How does a small helical protein grip a surface that mixes greasy side chains with charged ones, many of them on loops? It has to cover the hydrocarbon without stranding polar groups away from water. That was the problem posed by our target, a DNA primase/polymerase bifunctional N-terminal domain-containing protein from Actinomycetes. Every structure and outcome here was predicted, and none was tested by experiment.

The target sequence: MTNGLECALACVERGWPVVPGALWHNDNYMDPVFGREWESLELCPADMAVTDEDLVRLWWPVLPSRLMRSTLVVTVADLVAVALELDRAEHLVTLKAFTADPTPVVVVPAFERPAVFLLSSSRGLSREEIFPIGATVPLPPSVVEGREVSWLSPMADCEELMTGEQLSLLMM

The starting 70-residue minibinder: SILKRYIKILDGAEGFDEDELYELWKVLLQGTYRAIKEGEKNGTLEETKKLIKEVVDKFQDVLKKFRERQ

The two are predicted to dock like this:
């Protein structure tokens, strides 16, 4: 996915709630419509998140389509995020059990634990690594604090989300 | 409804400068979210989506005309 609209449409097709993010340019966040300085990555509060394709097509076209736009997925009861250290995540994604039925993993270099796993449930996992409900996770092609977000396990290669119990078994 | 108010504002917005359009854009973004949540709560979401489509179409037209005269 090469732009934020394509990313947002792919998310809502899976039922993932999304909000648009600001652009990163000249060491600043910028709004994507007028190019004015913006204070953070989050163009919209997380409680504005949508799962409806019609609503995405209403909001995202107001933003210039050829500019790189950040899309943020918002965690809910059945879309959870768990952050791990990068080297641990890099090991896990090479396991045959992982590659047989993968879950999306995004690398956000600006995070203390950069490898963010998207899961259908947090059961079986430590609370310390779990994002609270309503948290935002930037997806490629987002830029966070000047550093690109990238896929370690692309969402396009994943049919379903792994559960926390499934991930916990891989980590044993 | 608030969406019908936005439509009236947009019908008169052809001459707006960039600052006015920027403030309007921020207002529309927040207002459409709140209208969606109200429509979900009240069971009127399909009517709400029709009005939001009209708001967005009008704003895009105003924005297009603004950019053409720059």

The binder met the target with its second and third helices. Each mutant was built on, and compared with, the best design so far, which I'll call the reference. Edits always refer to the binder.

## Position 36

For I36Y, the model expected binding to rise sharply. On helix 2, Ile36 had touched only target Leu55. Tyrosine kept that contact, reached Val50 and hydrogen-bonded to Asp52, so a ring tipped with a hydroxyl seemed to suit this partly greasy, partly acidic patch. This mutant became the reference.

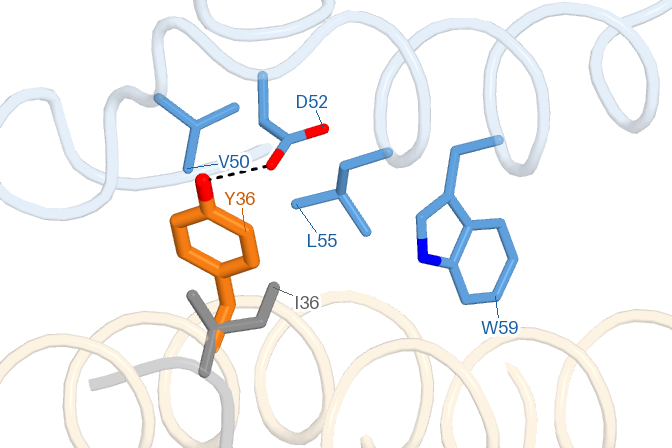
I36Y, with the old side chain gray, the new one orange, and target Val50, Asp52, Leu55 and Trp59 blue. Each close-up shows one of several predicted models, with close polar atoms joined by dashes; the description keeps to bonds found in a majority of the models.

## Positions 22 and 32

Next came Y22M with T32S, and predicted binding dropped steeply. Met22 kept tyrosine's target partners and added Trp38, but Ser32 lost threonine's hydrogen bond to target Trp59. The whole binder shifted, so neither edit could be singled out.

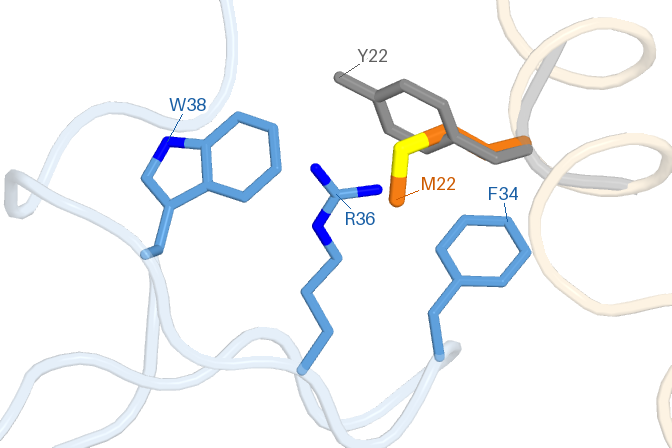
Y22M near target Phe34, Arg36 and Trp38, with the old binder overlaid on the new pose.

## Positions 22 and 36

On this prediction, Y22F with Y36I made binding much weaker. Phe22 touched more of the target loop than tyrosine had, but Ile36 gave up target Val50 and Asp52. Undoing the earlier gain was the likely cost.

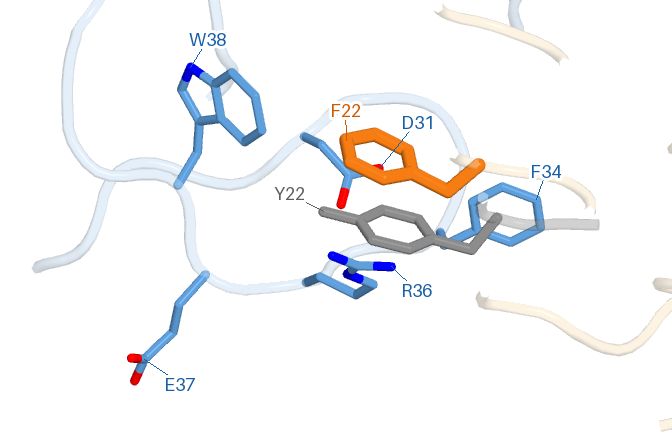
Y22F beside target Asp31, Phe34, Arg36 and Trp38.

## Positions 34 and 37

R34S with K37A gave what was likely a poorer binder than the reference. Position 34 only grazed target Met48 either way. Lys37 had lain against Met48 and hydrogen-bonded to the target's Ala49 backbone; alanine's inability to reach either probably mattered more.

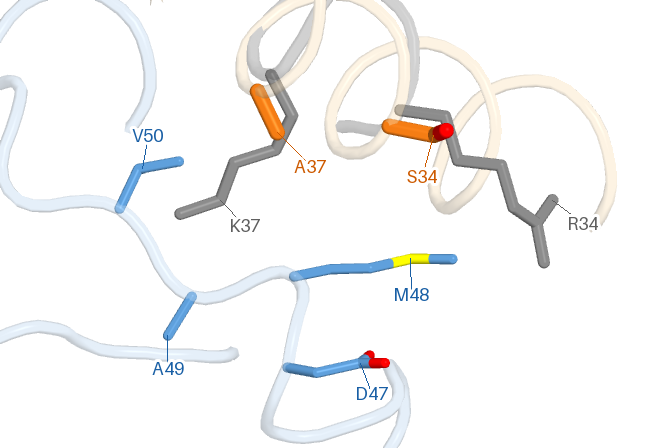
K37A and R34S near target Asp47, Met48, Ala49 and Val50.

## Positions 25 and 33

After W25Y and Y33A, the model showed a large loss in affinity. Trp25 had spread across five target loop residues, whereas tyrosine reached just Val33 and Phe34. Ala33 kept target Met48 and Trp59 but lost four other partners. Both edits shrank broad contacts, and either could have been responsible.

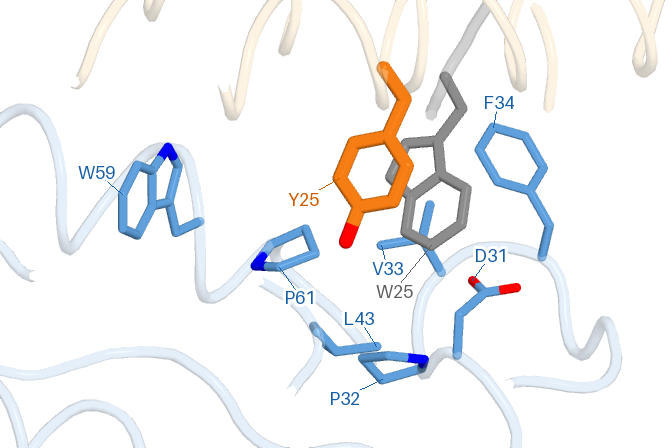
W25Y beside target Asp31, Pro32, Val33 and Phe34.

## Positions 21 and 29

For L21F with L29V, the model expected binding to fall. Phe21 lost leucine's hold on target Phe34, and the shorter Val29 traded target Cys44 for Leu58. The binder settled differently, drawing its Trp25 away from several loop partners.

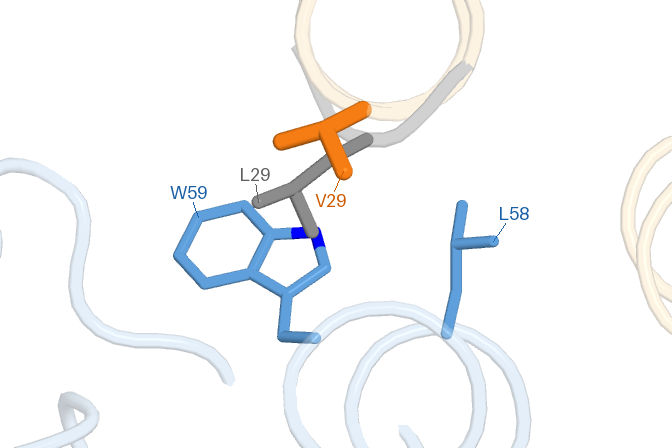
L29V near target Leu58 and Trp59, with the old binder overlaid on the new pose.

## Positions 29, 32 and 33

L29F, T32S and Y33F were tried together, and predicted binding rose. Phe29 left target Cys44 but reached Pro20 and Leu43, while Phe33 lost Pro20 and gained Trp60. This time Ser32 preserved the hydrogen bond to target Trp59. The two phenyl rings plausibly fitted this hydrophobic stretch better, and all three edits entered the reference.

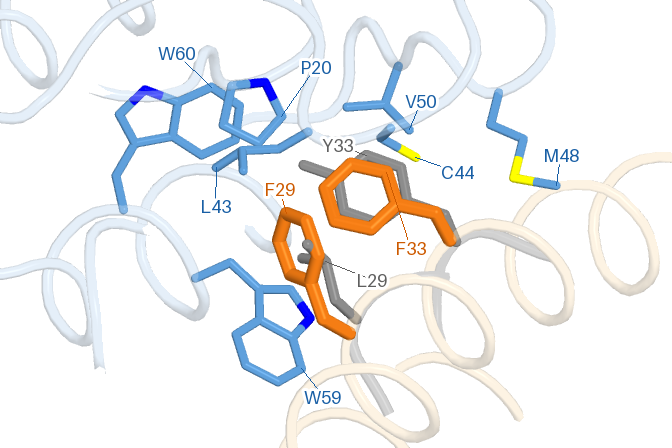
Y33F and L29F among target Pro20, Leu43, Cys44, Met48, Trp59 and Trp60.

## Positions 21 and 36

By the model's estimate, L21K with Y36V made binding far weaker. Lys21 hardly met target Phe34, where leucine had rested. Val36, like isoleucine before it, reached only target Leu55 and had no hydroxyl to offer Asp52.

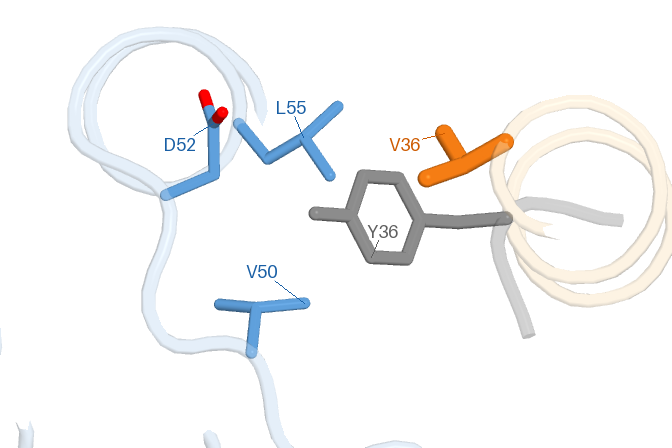
Y36V near target Val50, Asp52 and Leu55.

## Positions 37, 49 and 67

K37E, K49P and R67Q likely made a much poorer binder. Glu37 and Gln67 lost hydrogen bonds to the target backbone, and Pro49 lost lysine's salt bridges to target Asp52 and Asp54. Removing positive charge near these acids may have hurt, as may putting proline into helix 3.

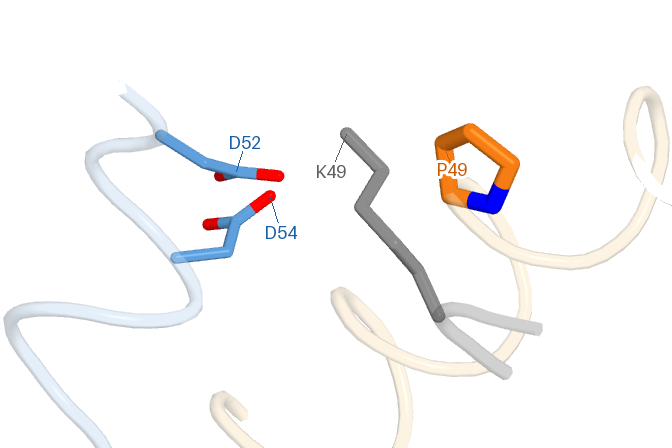
K49P near target Asp52 and Asp54.

## Positions 36, 49 and 53

After Y36F, K49F and K53Y, predicted affinity was far below the reference. Phe36 kept tyrosine's neighbors but not its hydrogen bond, Phe49 replaced salt bridges with nonpolar contact, and Tyr53 stayed on target Leu58. The target's Asp52 and Asp54 had lost polar partners, and extra rings apparently could not compensate.

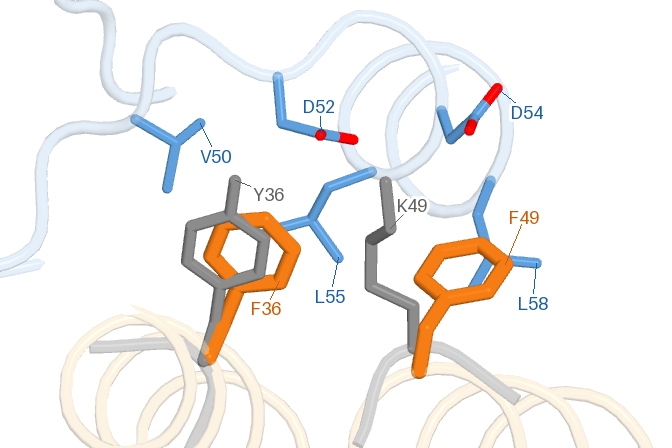
Y36F and K49F beside target Val50, Asp52, Asp54, Leu55 and Leu58.

## Position 67

For R67A, the model expected binding to hold. Near the end of helix 3, arginine had hydrogen-bonded to the backbone of target Val33; alanine made no lasting contact. That bond seemed worth little, perhaps because water could replace it. The reference kept Arg67.

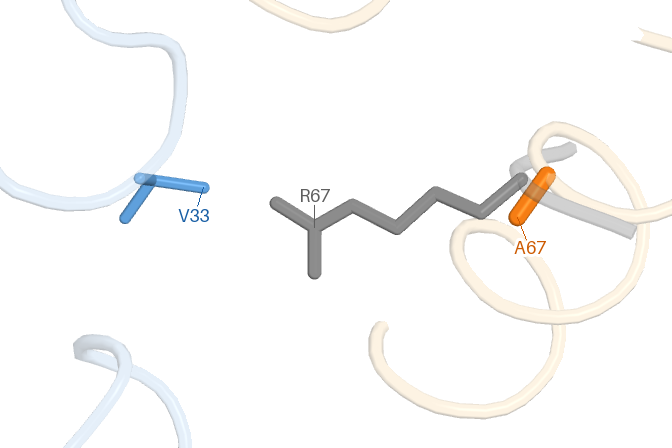
R67A near target Val33.

## Positions 21 and 32

With L21I and S32V, binding dropped, according to the model. Ile21 still lay against target Phe34. Val32 still touched target Trp59 but could not hydrogen-bond to it, the more obvious loss, although the edits were not separated.

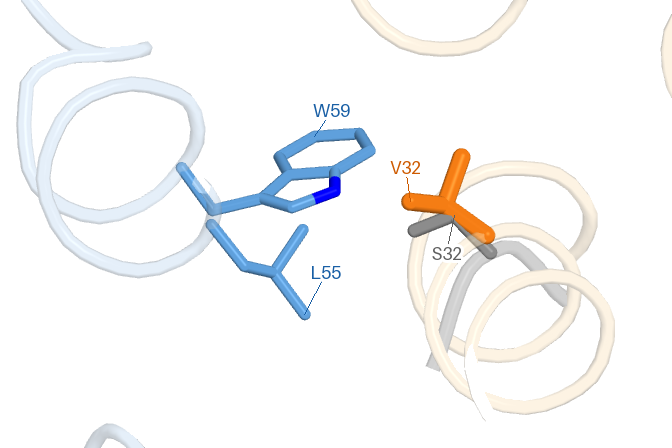
S32V beside target Leu55 and Trp59.

## Positions 53 and 56

On this prediction, K53N with V56T weakened binding. Both helix 3 positions still touched target Leu58, but Thr56 lost valine's contact with Trp59, and the binder's Ser32 lost its hydrogen bond. A polar side chain at 56 may have suited this greasy spot poorly.

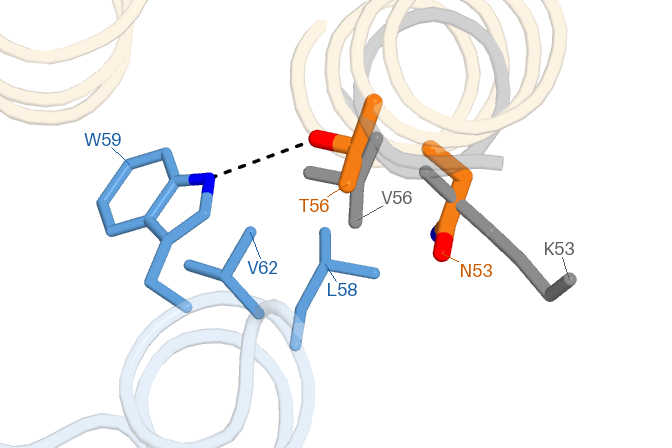
V56T and K53N near target Leu58, Trp59 and Val62.

## Positions 25, 29 and 67

W25V, F29W and R67I produced what was likely a far poorer binder. Val25 kept only Phe34 of tryptophan's five target partners, Trp29 lost target Leu43, and Ile67 lost the backbone bond. Since Arg67 had seemed dispensable, suspicion fell on the other two.

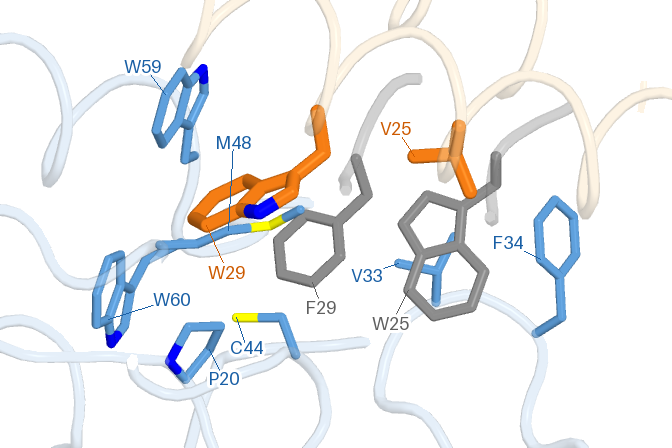
F29W and W25V near target Pro20, Val33, Phe34 and Trp59.

## Positions 30 and 56

After Q30Y and V56F, the model showed a gain in affinity. Tyr30 kept glutamine's hydrogen bond to the target's Leu43 backbone and added contact with Cys44 and Met48, which the binder's Phe29 now reached too. Phe56 set a larger side chain against target Leu58 and Trp59. Fuller hydrophobic coverage probably helped, and both edits were carried forward.

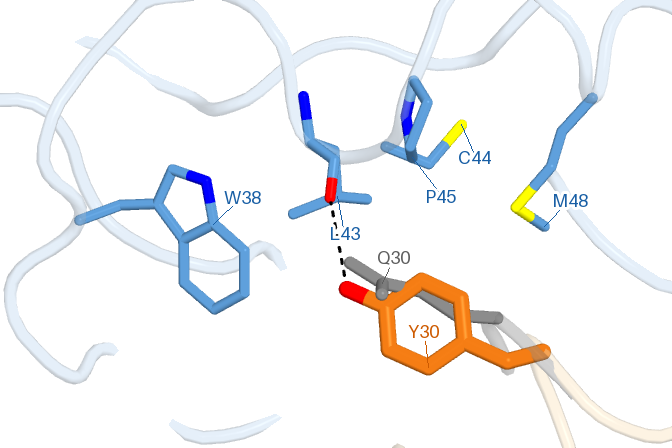
Q30Y beside target Leu43, Cys44, Pro45 and Met48.

## Position 29

For F29L, the model expected binding to fall. Leucine retained target Cys44 and Trp59 but let go of Pro20, Leu43 and Met48. Because this edit came alone, it suggested that the ring's reach mattered here, beyond simply being hydrophobic.

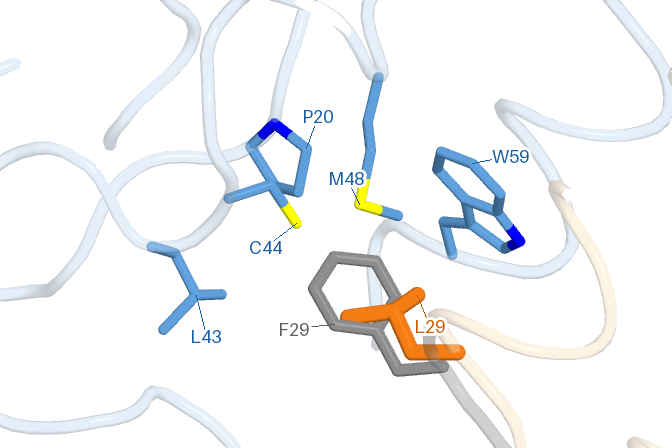
F29L among target Pro20, Leu43, Cys44, Met48 and Trp59.

## Positions 22 and 60

Y22M was tried with Q60N, and predicted binding rose. The flexible Met22 left target Phe34 and Arg36 for Asp31, Pro32 and Val33, while Asn60 moved from target Val62 to Leu63. The binder's Phe66 picked up Phe34. Both edits joined the reference. Y22M had earlier been part of a losing mutant, so its effect may have depended on its surroundings.

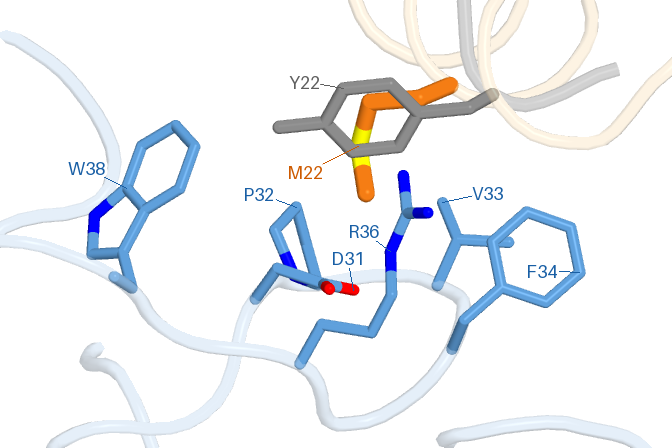
Y22M along target Asp31, Pro32, Val33, Phe34 and Arg36.

## Position 25

On this prediction, W25I made binding much weaker. Tryptophan had by now touched only target Pro32 and Val33, yet isoleucine held neither, and the binder's Met22 and Phe29 also lost contacts. The large ring may have helped seat its neighbors.

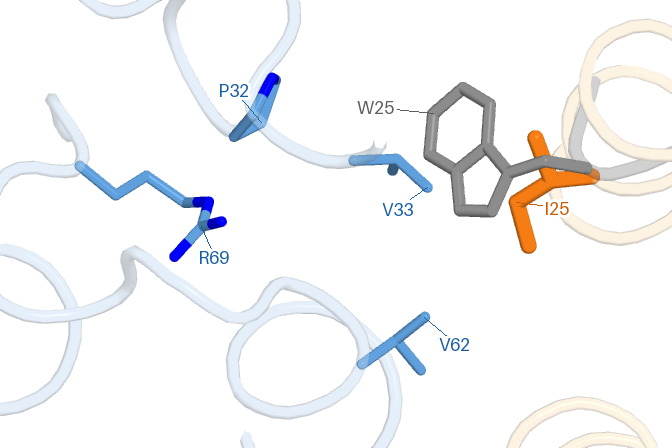
W25I near target Pro32, Val33, Val62 and Arg69.

## What the target wanted

The best design overall carried Y22M, L29F, Q30Y, T32S, Y33F, I36Y, V56F and Q60N. It had a confidently modelled interface and was predicted to bind far better than the start.

Its sequence: SILKRYIKILDGAEGFDEDELMELWKVLFYGSFRAYKEGEKNGTLEETKKLIKEVFDKFNDVLKKFRERQ

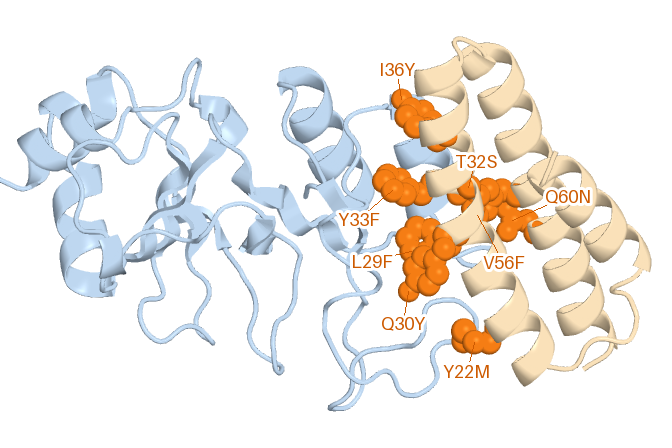
The final complex, target pale blue and binder pale orange, with side chains that differ from the start as orange spheres.

The predictions favored an aromatic face on helix 2, and single edits supported three positions most clearly. They were Trp25 against the target's Pro32 and Val33, Phe29 spanning its hydrophobic center, and Tyr36 covering its Leu55 while bonding to Asp52.

With less certainty, since those edits came in groups, the predictions favored rings at binder positions 30, 33 and 56 around target Met48 and Trp59, a small hydroxyl side chain at 32, leucine at 21, and methionine at 22 alongside Asn60. They also favored keeping Lys37, and Lys49 opposite the target's Asp52 and Asp54. Arg67 appeared optional.

What they argued against was replacing the central rings with smaller aliphatic side chains, or taking polar partners away from the target's acidic edge.